# Fitting an antibody to an acyl carrier protein

How does an antibody grip a surface where glutamates, a lysine and exposed backbone surround only a few hydrophobic side chains? Burying polar groups costs them their water, so packing must be balanced with hydrogen bonding. This site, on an acyl carrier protein from Candidatus Binatus sp., spans helices and loops. All structures and binding effects here come from calculation, not experiment.

Target sequence: MTNEAILEKVRSIVAEVSEVEVARVTLESSPTNLEEWDSLAQVNIVLSLEQEFGHQFSPEQIERMVSVEKILEVLTERPA

Starting antibody Fv: VH: EVQLQQSGAELVKPGASVKISCKASGYTFTSYNMNWVKQSRGKSLEWIGYINPANGNTNYNQRFKGKATLTVDKSSSTAYIQLNSLTSEDSAVYYCARVLEEFNFALAYWGQGTSVTVSS VL: DIVMTQTTSSLSASLGDRVTISCRASQDVYGDLNWYQQKPDGTVKLLLYYGDELFSGVPSRFSGSGSGTDYSLTISNLEPEDIATYYCQQSFYLPRTFGGGTKLEIK

Co-folded model of the target and the binder:
């Protein structure tokens, strides 16, 4: 996926899991500024990302997934 | 060089099962998802699903849930598809295919295909 | 499921011609669109990914264009080895889905 496609996929997952319109989900969206992104939503967002991307994230990667922008950083960094 | 070598053609009776192998070489088997694709005679390609060889996790096209089972053997770098309760509709060529990169899901490397014929 | 439509199922052209094969998705696939070549012997190869990126070893006479729901593959200067069936495929959504294919024959 291109970086643009990854962003759209992440926005779609966050919106679907949090039950909000995708238009409300931006790069800055996080549990601290999107009320519907609660602790249950966070767990389900990570699981949906793992299924969508076919990859199991490490605990360190999951801890960094604290906003749409941070999720993109995890997904776009190249492994060594 | 990346190579995917599939097992030979299968001629089977209705109601039987078949297991097709896909042996990978030339790369780290556990680093890339393995996909399976079906092609019935004269028809288009149909995505069956993928398996993550590192942990065995799968994702199936709903059309193939209950029909296909994807597994891997890490020690032999081999992926498998098992097809159950075969009917004439399962007669097709089955391909394994590896993704281009971890998050680039284009199917960059393909096996030669395995023909399955279900005779009535 | 995302339906990928290739309205032209069969195409006939002469050596040296330029041909364009169309593909339409039932909804936006955000450029996550791949093209495959299947030779008559059943061999399948990736040609293009991300709509217009050439896969390693693919001749530059193959090119892609499009965005959103509408994509195309162009083959310039047709050669005999281009006799094949061409499939588009979206990889943005699960399940991944293919077009019906366009069979290219050279007169």
């Amino acid at each position: 996926m291109t970086n643009e496609a990854i962003l759209e996929k992440v926005r779609s997952i966050v919106a679907e899991v949090s039950e909000v319109e995708v238009a409300r989900v931006t790069l800055e969206s996080s549990p601290t500024n999107l009320e519907e992104w609660d602790s249950l939503a966070q767990v389900n967002i990570v699981l949906s990302l793992e299924q969508e991307f076919g990859h199991q994230f490490s605990p360190e990667q999951i801890e960094r997934m604290v906003s749409v922008e941070k999720i993109l950083e995890v997904l776009t960094e190249r492994p060594a | 060089e990346v190579q995917l070598q599939q097992s030979g053609a299968e001629l089977v009776k209705p109601g039987a099962s078949v297991k097709i192998s896909c042996k990978a070489s030339g790369y780290t088997f556990t680093s890339y998802n393995m996909n399976w694709v079906k092609q019935s005679r004269g028809k288009s390609l149909e995505w069956i699903g993928y398996i993550n060889p590192a942990n065995g996790n799968t994702n199936y096209n709903q059309r193939f849930k209950g029909k296909a089972t994807l597994t891997v053997d890490k020690s032999s770098s081999t992926a498998y598809i098992q097809l159950n309760s075969l009917t004439s509709e399962d007669s097709a060529v089955y391909y394994c295919a590896r993704v281009l990169e971890e998050f680039n899901f284009a199917l960059a490397y393909w096996g030669q295909g395995t023909s399955v014929t279900v005779s009535s | 499921d995302i339906v990928m439509t290739q309205t032209t199922s069969s195409l006939s052209a002469s050596l040296g011609d330029r041909v364009t094969i169309s593909c339409r998705a039932s909804q936006d696939v955000y450029g996550d669109l791949n093209w495959y070549q299947q030779k008559p012997d059943g061999t399948v190869k990736l040609l293009l990914y991300y709509g217009d990126e050439l896969f390693s070893g693919v001749p530059s006479r193959f090119s892609g264009s499009g965005s959103g729901t509408d994509y195309s593959l162009t083959i310039s200067n047709l050669e005999p080895e281009d006799i094949a069936t061409y499939y588009c495929q979206q990889s943005f959504y699960l399940p991944r889905t293919f077009g019906g294919g366009t069979k290219l024959e050279i007169k």

Binder residues are marked HC (heavy chain) or LC (light chain) and numbered sequentially along each; unmarked residues are the target's. Each mutant is built on and compared with the working design, the best so far.

## LC Y50→S, LC S91→T

Problem: What follows from shrinking a CDR-L2 tyrosine and branching a CDR-L3 serine?

Solution: The result is a large predicted loss. LC Y50 packs against M1 and T2 and hydrogen-bonds to the M1 backbone, whereas LC S91 has no stable contact. The mutant cannot be placed reliably. Serine is probably too short to replace the ring, though the edits are not separated.

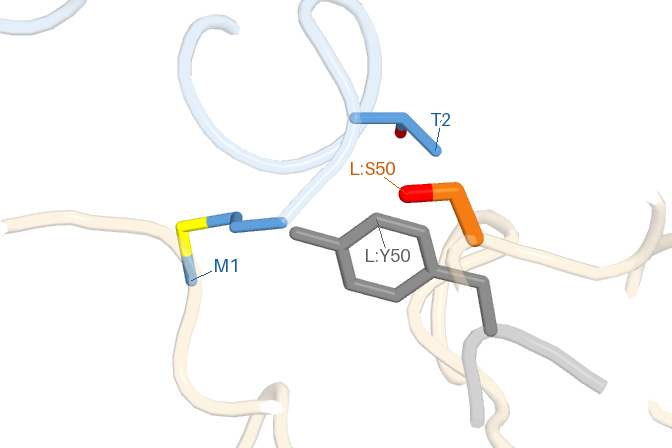
LC Y50→S near M1 and T2, with the old side chain gray, the new one orange and target residues blue. Only one of the repeated predictions is pictured each time, with dashes for its possible hydrogen bonds; the description keeps to bonds found in a majority of the models.

## HC Y50→F, HC F103→Y, LC R96→S

Problem: Can one ring lose a hydroxyl and another gain one while an arginine shrinks?

Solution: A large loss is predicted, with no dependable binding geometry. Phenylalanine cannot make HC Y50's hydrogen bond to the Q51 backbone. HC F103, in CDR-H3, lies against F53, H55 and L75, where a hydroxyl may be awkward to bury. LC R96 only grazes E52 beforehand.

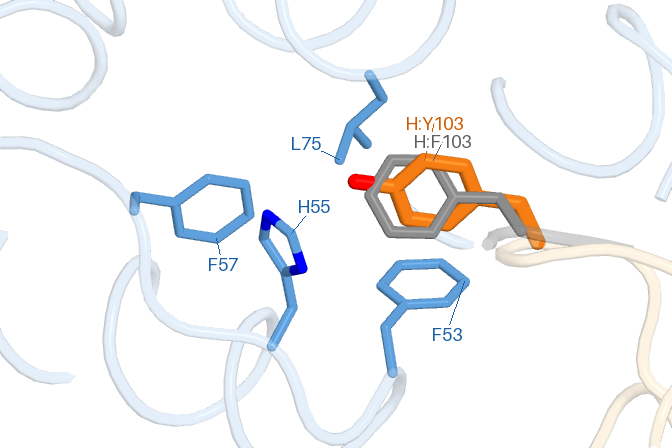
HC F103→Y beside F53, H55, F57 and L75.

## HC N59→H, HC F103→L, LC Y93→I

Problem: How does leucine fare in CDR-H3, alongside two peripheral edits?

Solution: This mutant gives a clear predicted loss. HC L103 packs on I6 and F53, giving up H55, L75 and a backbone bond to M1. HC H59 and LC I93 make only glancing contact. The light chain gains bonds to K9, but these apparently cannot offset lost heavy-chain hydrogen bonds to G54, H55 and Q56.

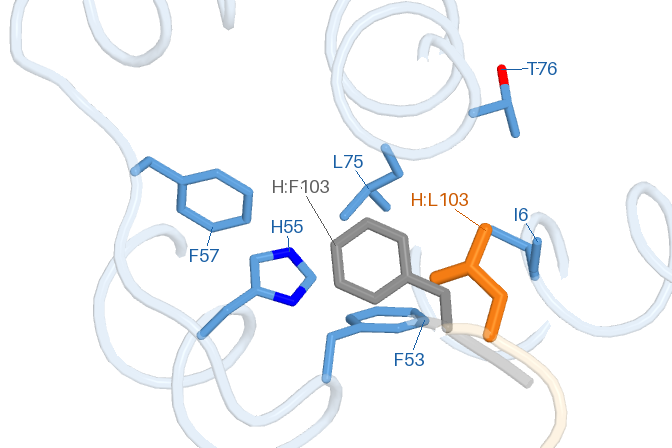
HC F103→L among I6, F53, H55 and L75.

## HC E102→R, LC Y30→F, LC S91→T

Problem: What does a CDR-H3 charge reversal do when combined with two conservative edits?

Solution: A large predicted gain makes this the working design. HC E102 hydrogen-bonds to H55; HC R102 instead packs on H55 and P79 and bonds to the E77 backbone. LC F30 keeps the A5 and E8 contacts, and LC T91 still has no stable partner. Arginine's reach and charge plausibly suit this acidic target, but the three edits share the credit.

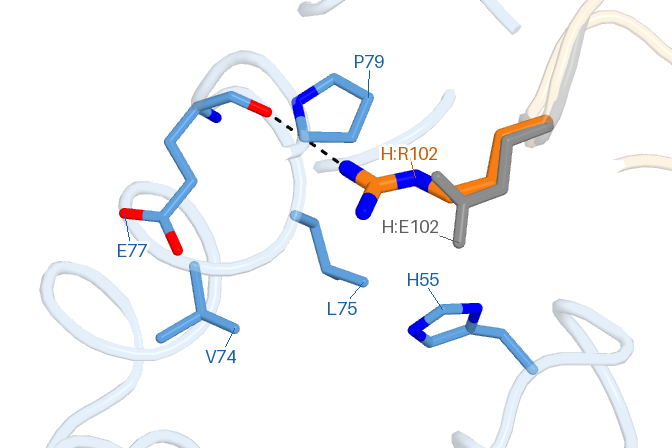
HC E102→R near H55, E77 and P79.

## HC R102→P, LC F30→Y, LC T91→S

Problem: How does proline behave in CDR-H3 with the original light chain restored?

Solution: The prediction is a large loss, with no reliable placement. Proline cannot offer HC R102's bond to E77, and it constrains the backbone. This mutant differs from the well-placed starting antibody only at HC 102, which implicates proline.

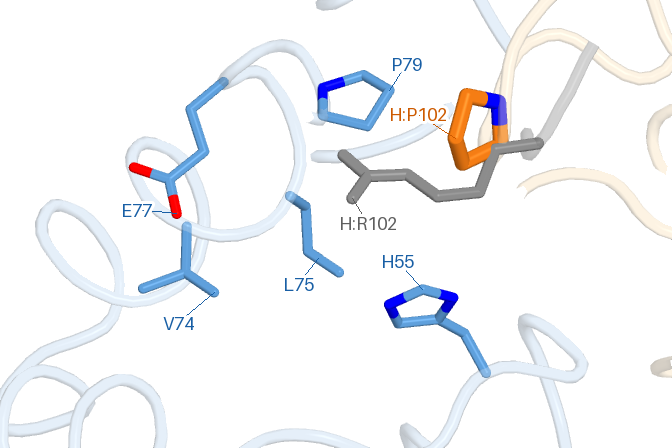
HC R102→P near H55, E77 and P79.

## HC R102→I, HC F103→L, LC F30→Y

Problem: What if CDR-H3 carries two aliphatic residues and CDR-L1 regains its hydroxyl?

Solution: These edits bring a large predicted loss and leave the binding geometry uncertain. Isoleucine cannot donate a side-chain hydrogen bond to E77, and leucine offers less surface to F53, H55 and L75. Altering both neighbours may unsettle the loop, although LC Y30 could also contribute.

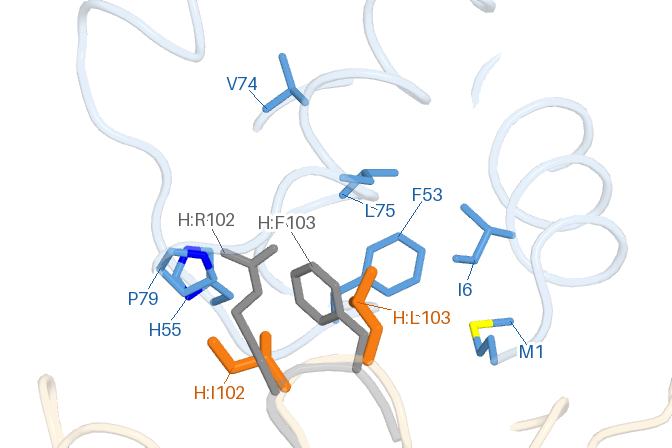
HC R102→I and HC F103→L near M1, F53, H55, L75 and P79.

## HC F103→L, LC Y50→S

Problem: Can smaller side chains replace one ring on each chain?

Solution: The model predicts a large loss and finds no convincing placement. Both original residues hydrogen-bond to the M1 backbone, so this pair may loosen the target's N-terminus from two sides. LC Y50→S now appears in two losses, making it a suspect.

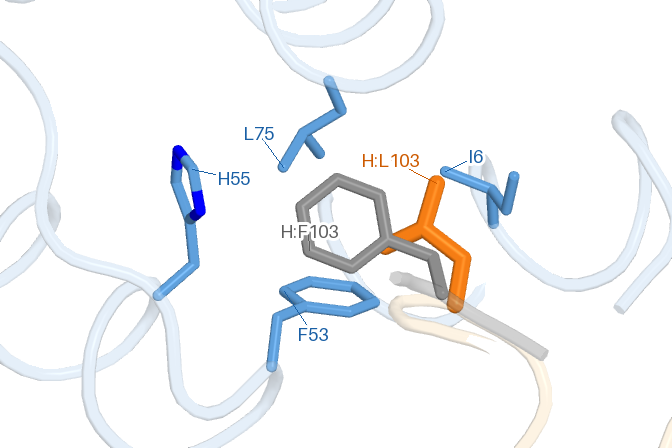
HC F103→L beside I6, F53, H55 and L75.

## HC N52→V, LC F30→W, LC Y93→D

Problem: What comes of a valine, a larger ring and an added negative charge?

Solution: Predicted binding is essentially unchanged, so the working design stays. HC V52 packs on G54, which the asparagine only brushes in the working design. LC W30 keeps the A5 and E8 contacts. LC D93 forms a salt bridge with K9 but also approaches E52, so attraction and repulsion may cancel.

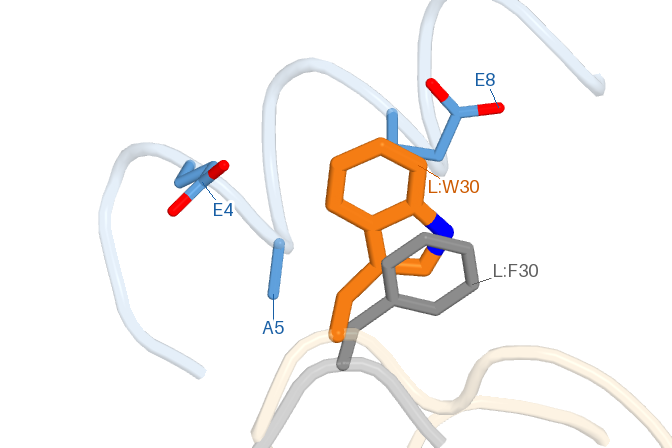
LC F30→W against E4, A5 and E8.

## HC R102→K, LC D32→E, LC F92→L

Problem: Is it enough to preserve each residue's charge or hydrophobic character?

Solution: Here the outcome is a large predicted loss. The antibody sits differently, and HC K102 keeps none of arginine's contacts. LC E32 merely skims M1 and K9. LC F92 spans M1, A5, E8 and K9, while leucine retains only K9 packing. Shape seems to matter beyond chemical class.

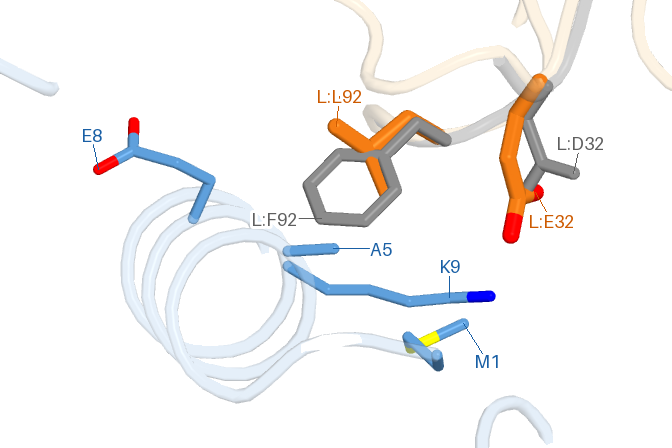
LC F92→L and LC D32→E near M1, A5, E8 and K9, with the old binder overlaid on the new pose.

## HC N33→L, HC N57→S, LC Y93→M

Problem: What happens when asparagines in CDR-H1 and CDR-H2 change along with a CDR-L3 tyrosine?

Solution: The mutant earns a clear predicted gain and becomes the working design. HC L33 trades a backbone hydrogen bond for packing on G54, where glycine leaves room. HC S57 adds a hydrogen bond to Q56; LC M93 lightly touches S12 and E52.

Elsewhere, HC N59 bonds to Q51, and LC D32 and LC T91 engage K9. These additions seem to outweigh CDR-H3 contacts lost at M1 and H55.

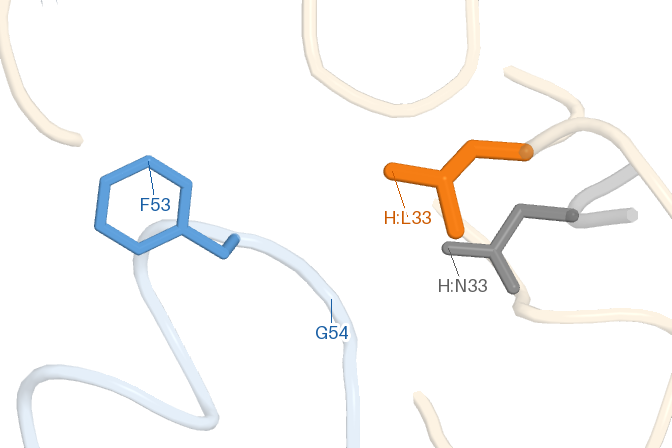
HC N33→L beside F53 and G54.

## HC Y50→Q, HC R102→H, HC F103→A

Problem: Can three bulky heavy-chain contacts be made with smaller residues?

Solution: A large predicted loss follows, and no trustworthy complex emerges. Alanine cannot cover I6, F53, H55 and L75 as HC F103 does. Histidine may fall short of E77, and glutamine lacks the ring that HC Y50 lays on G54. Any of these could be responsible.

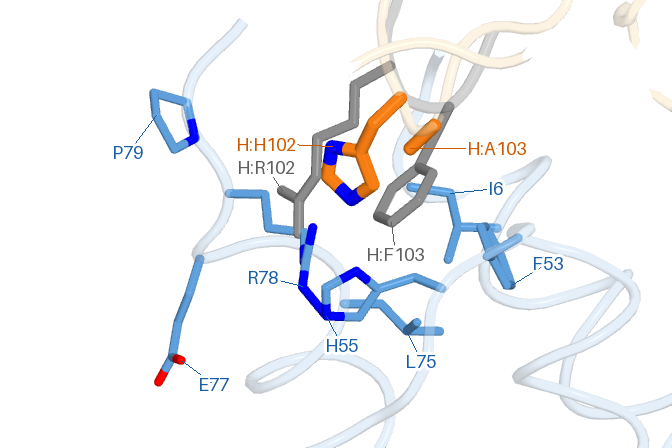
HC R102→H and HC F103→A near I6, F53, H55, L75, E77 and P79.

## HC N55→L, LC F30→L, LC R96→G

Problem: What is the effect of two leucines and a glycine?

Solution: The calculation returns a large predicted loss without a settled pose. Leucine cannot reproduce HC N55's hydrogen bond to Q56, and LC L30 removes the ring against E8. LC R96, although close to the positive K9, holds E52 through a salt bridge and a backbone hydrogen bond; glycine can supply neither.

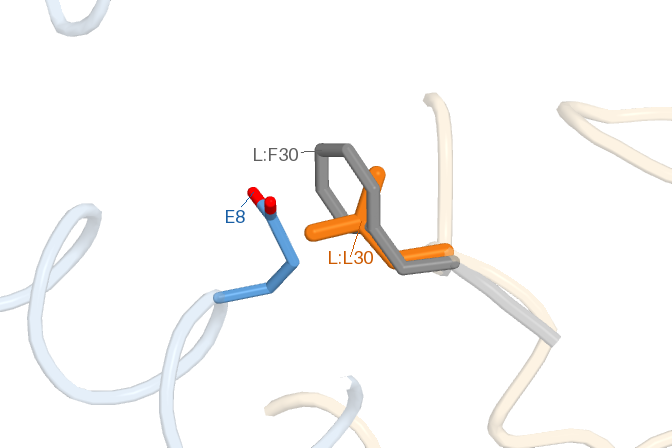
LC F30→L near E8, with the mutant overlaid on the earlier design's pose.

## HC F103→L, LC D32→E

Problem: How does leucine in CDR-H3 combine with a longer acid in CDR-L1?

Solution: Together they give a clear predicted gain and form the new working design. HC L103 keeps F53, drops I6, H55 and L75, and restores the backbone bond to M1. LC E32 exchanges the K9 salt bridge for packing on A5. HC F105 and LC Y50 regain M1, so a better-held N-terminus may explain the gain. Both edits appear in earlier losses, suggesting that their value depends on context.

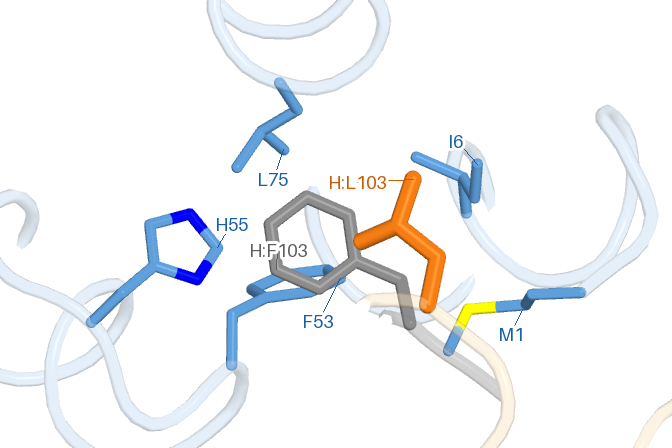
HC F103→L among M1, I6, F53, H55 and L75.

## HC L33→I, HC N52→Y, LC F30→Y

Problem: How do a shifted branch point and two tyrosines fit?

Solution: This combination produces a large predicted loss. HC I33 and HC Y52 both pack on G54, but HC N52's bond to that backbone disappears, as do HC S57's to Q56 and LC T91's to K9. LC Y30 adds E4 and A5, and new bonds reach L75 and T2. The added contacts apparently cannot replace the displaced ones.

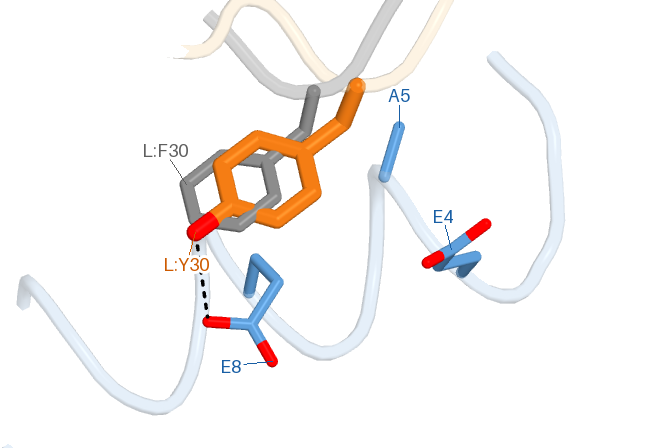
LC F30→Y against E4, A5 and E8.

## HC L103→W, LC F30→Y, LC F92→L

Problem: What if bulk moves from CDR-L3 to CDR-H3 while CDR-L1 takes a tyrosine?

Solution: Predicted binding takes a large loss. HC W103 packs on F53 and H55 but forfeits the M1 backbone bond. LC L92 keeps its backbone bond to K9 yet stops packing on E8 and K9. LC Y30 still meets E8, while HC S57 releases Q56. Tryptophan may be too bulky, though the lost LC ring is equally suspect.

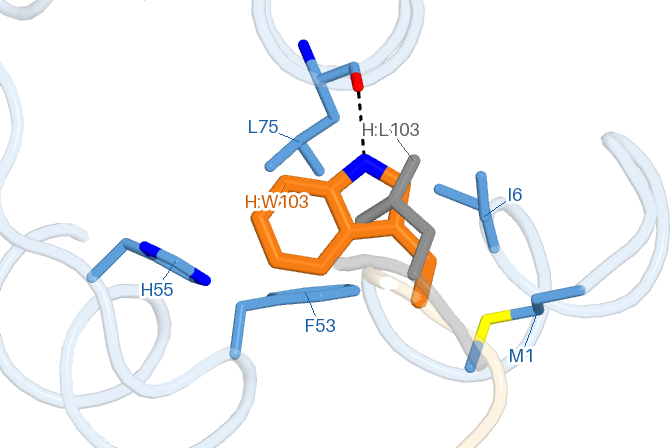
HC L103→W near M1, F53, H55 and L75.

## HC Y50→W, LC F30→L, LC L94→D

Problem: What follows from resizing two aromatic positions and putting aspartate in CDR-L3?

Solution: The edits amount to a large predicted loss. HC W50 keeps G54 but loses the Q51 backbone bond. LC L30 packs on A5 and E8. LC D94 replaces packing on Q51 with likely repulsion from E52. HC T58 and LC E32 gain bonds to Q51 and T2, but HC S57, HC N59 and LC T91 lose theirs.

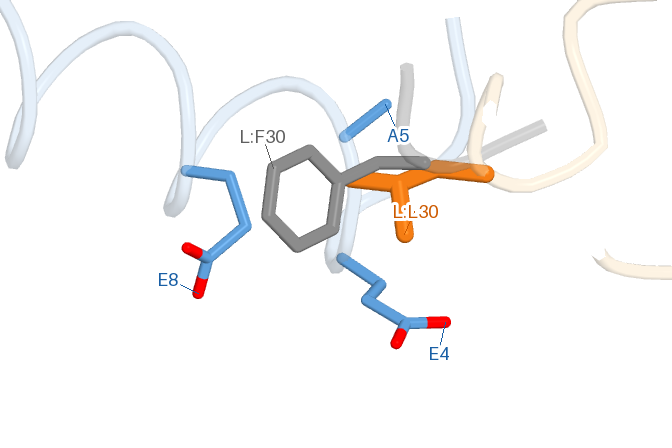
LC F30→L beside E4, A5 and E8.

## What this target wants from a binder

The best design carries HC N33→L, HC N57→S, HC E102→R, HC F103→L, LC Y30→F, LC D32→E, LC S91→T and LC Y93→M. It shows a large predicted gain over the start, with a confidently modelled interface.

Its sequence: VH: EVQLQQSGAELVKPGASVKISCKASGYTFTSYLMNWVKQSRGKSLEWIGYINPANGSTNYNQRFKGKATLTVDKSSSTAYIQLNSLTSEDSAVYYCARVLERLNFALAYWGQGTSVTVSS VL: DIVMTQTTSSLSASLGDRVTISCRASQDVFGELNWYQQKPDGTVKLLLYYGDELFSGVPSRFSGSGSGTDYSLTISNLEPEDIATYYCQQTFMLPRTFGGGTKLEIK

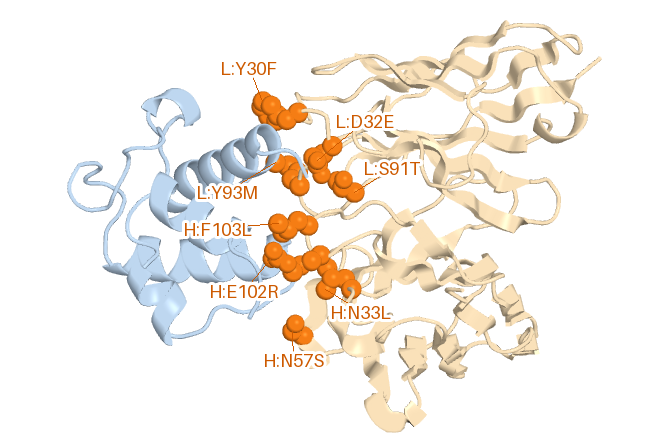
The whole final complex, with the target pale blue, the binder pale orange and side chains that differ from the start as orange spheres.

Edits always come in groups, so single-position preferences are inferences. Along Q51 to Q56, the predictions favor hydrogen bonding from HC Y50, HC N52, HC N55, HC S57 and HC N59, with HC L33 packed on G54. Around M1 and F53, they favor hydrophobic contact from HC L103, HC F105 and LC Y50; phenylalanine also serves at HC 103 in earlier designs.

On the first helix, they favor rings at LC 30 and LC 92, LC E32 against A5, and backbone bonds to K9. Arginine suits both HC 102, by P79, and LC 96, by E52.

The predictions disfavor replacing either Y50 of the binder or either of those arginines, placing an acid at LC 94 near E52, and adding bulk at the expense of backbone hydrogen bonds.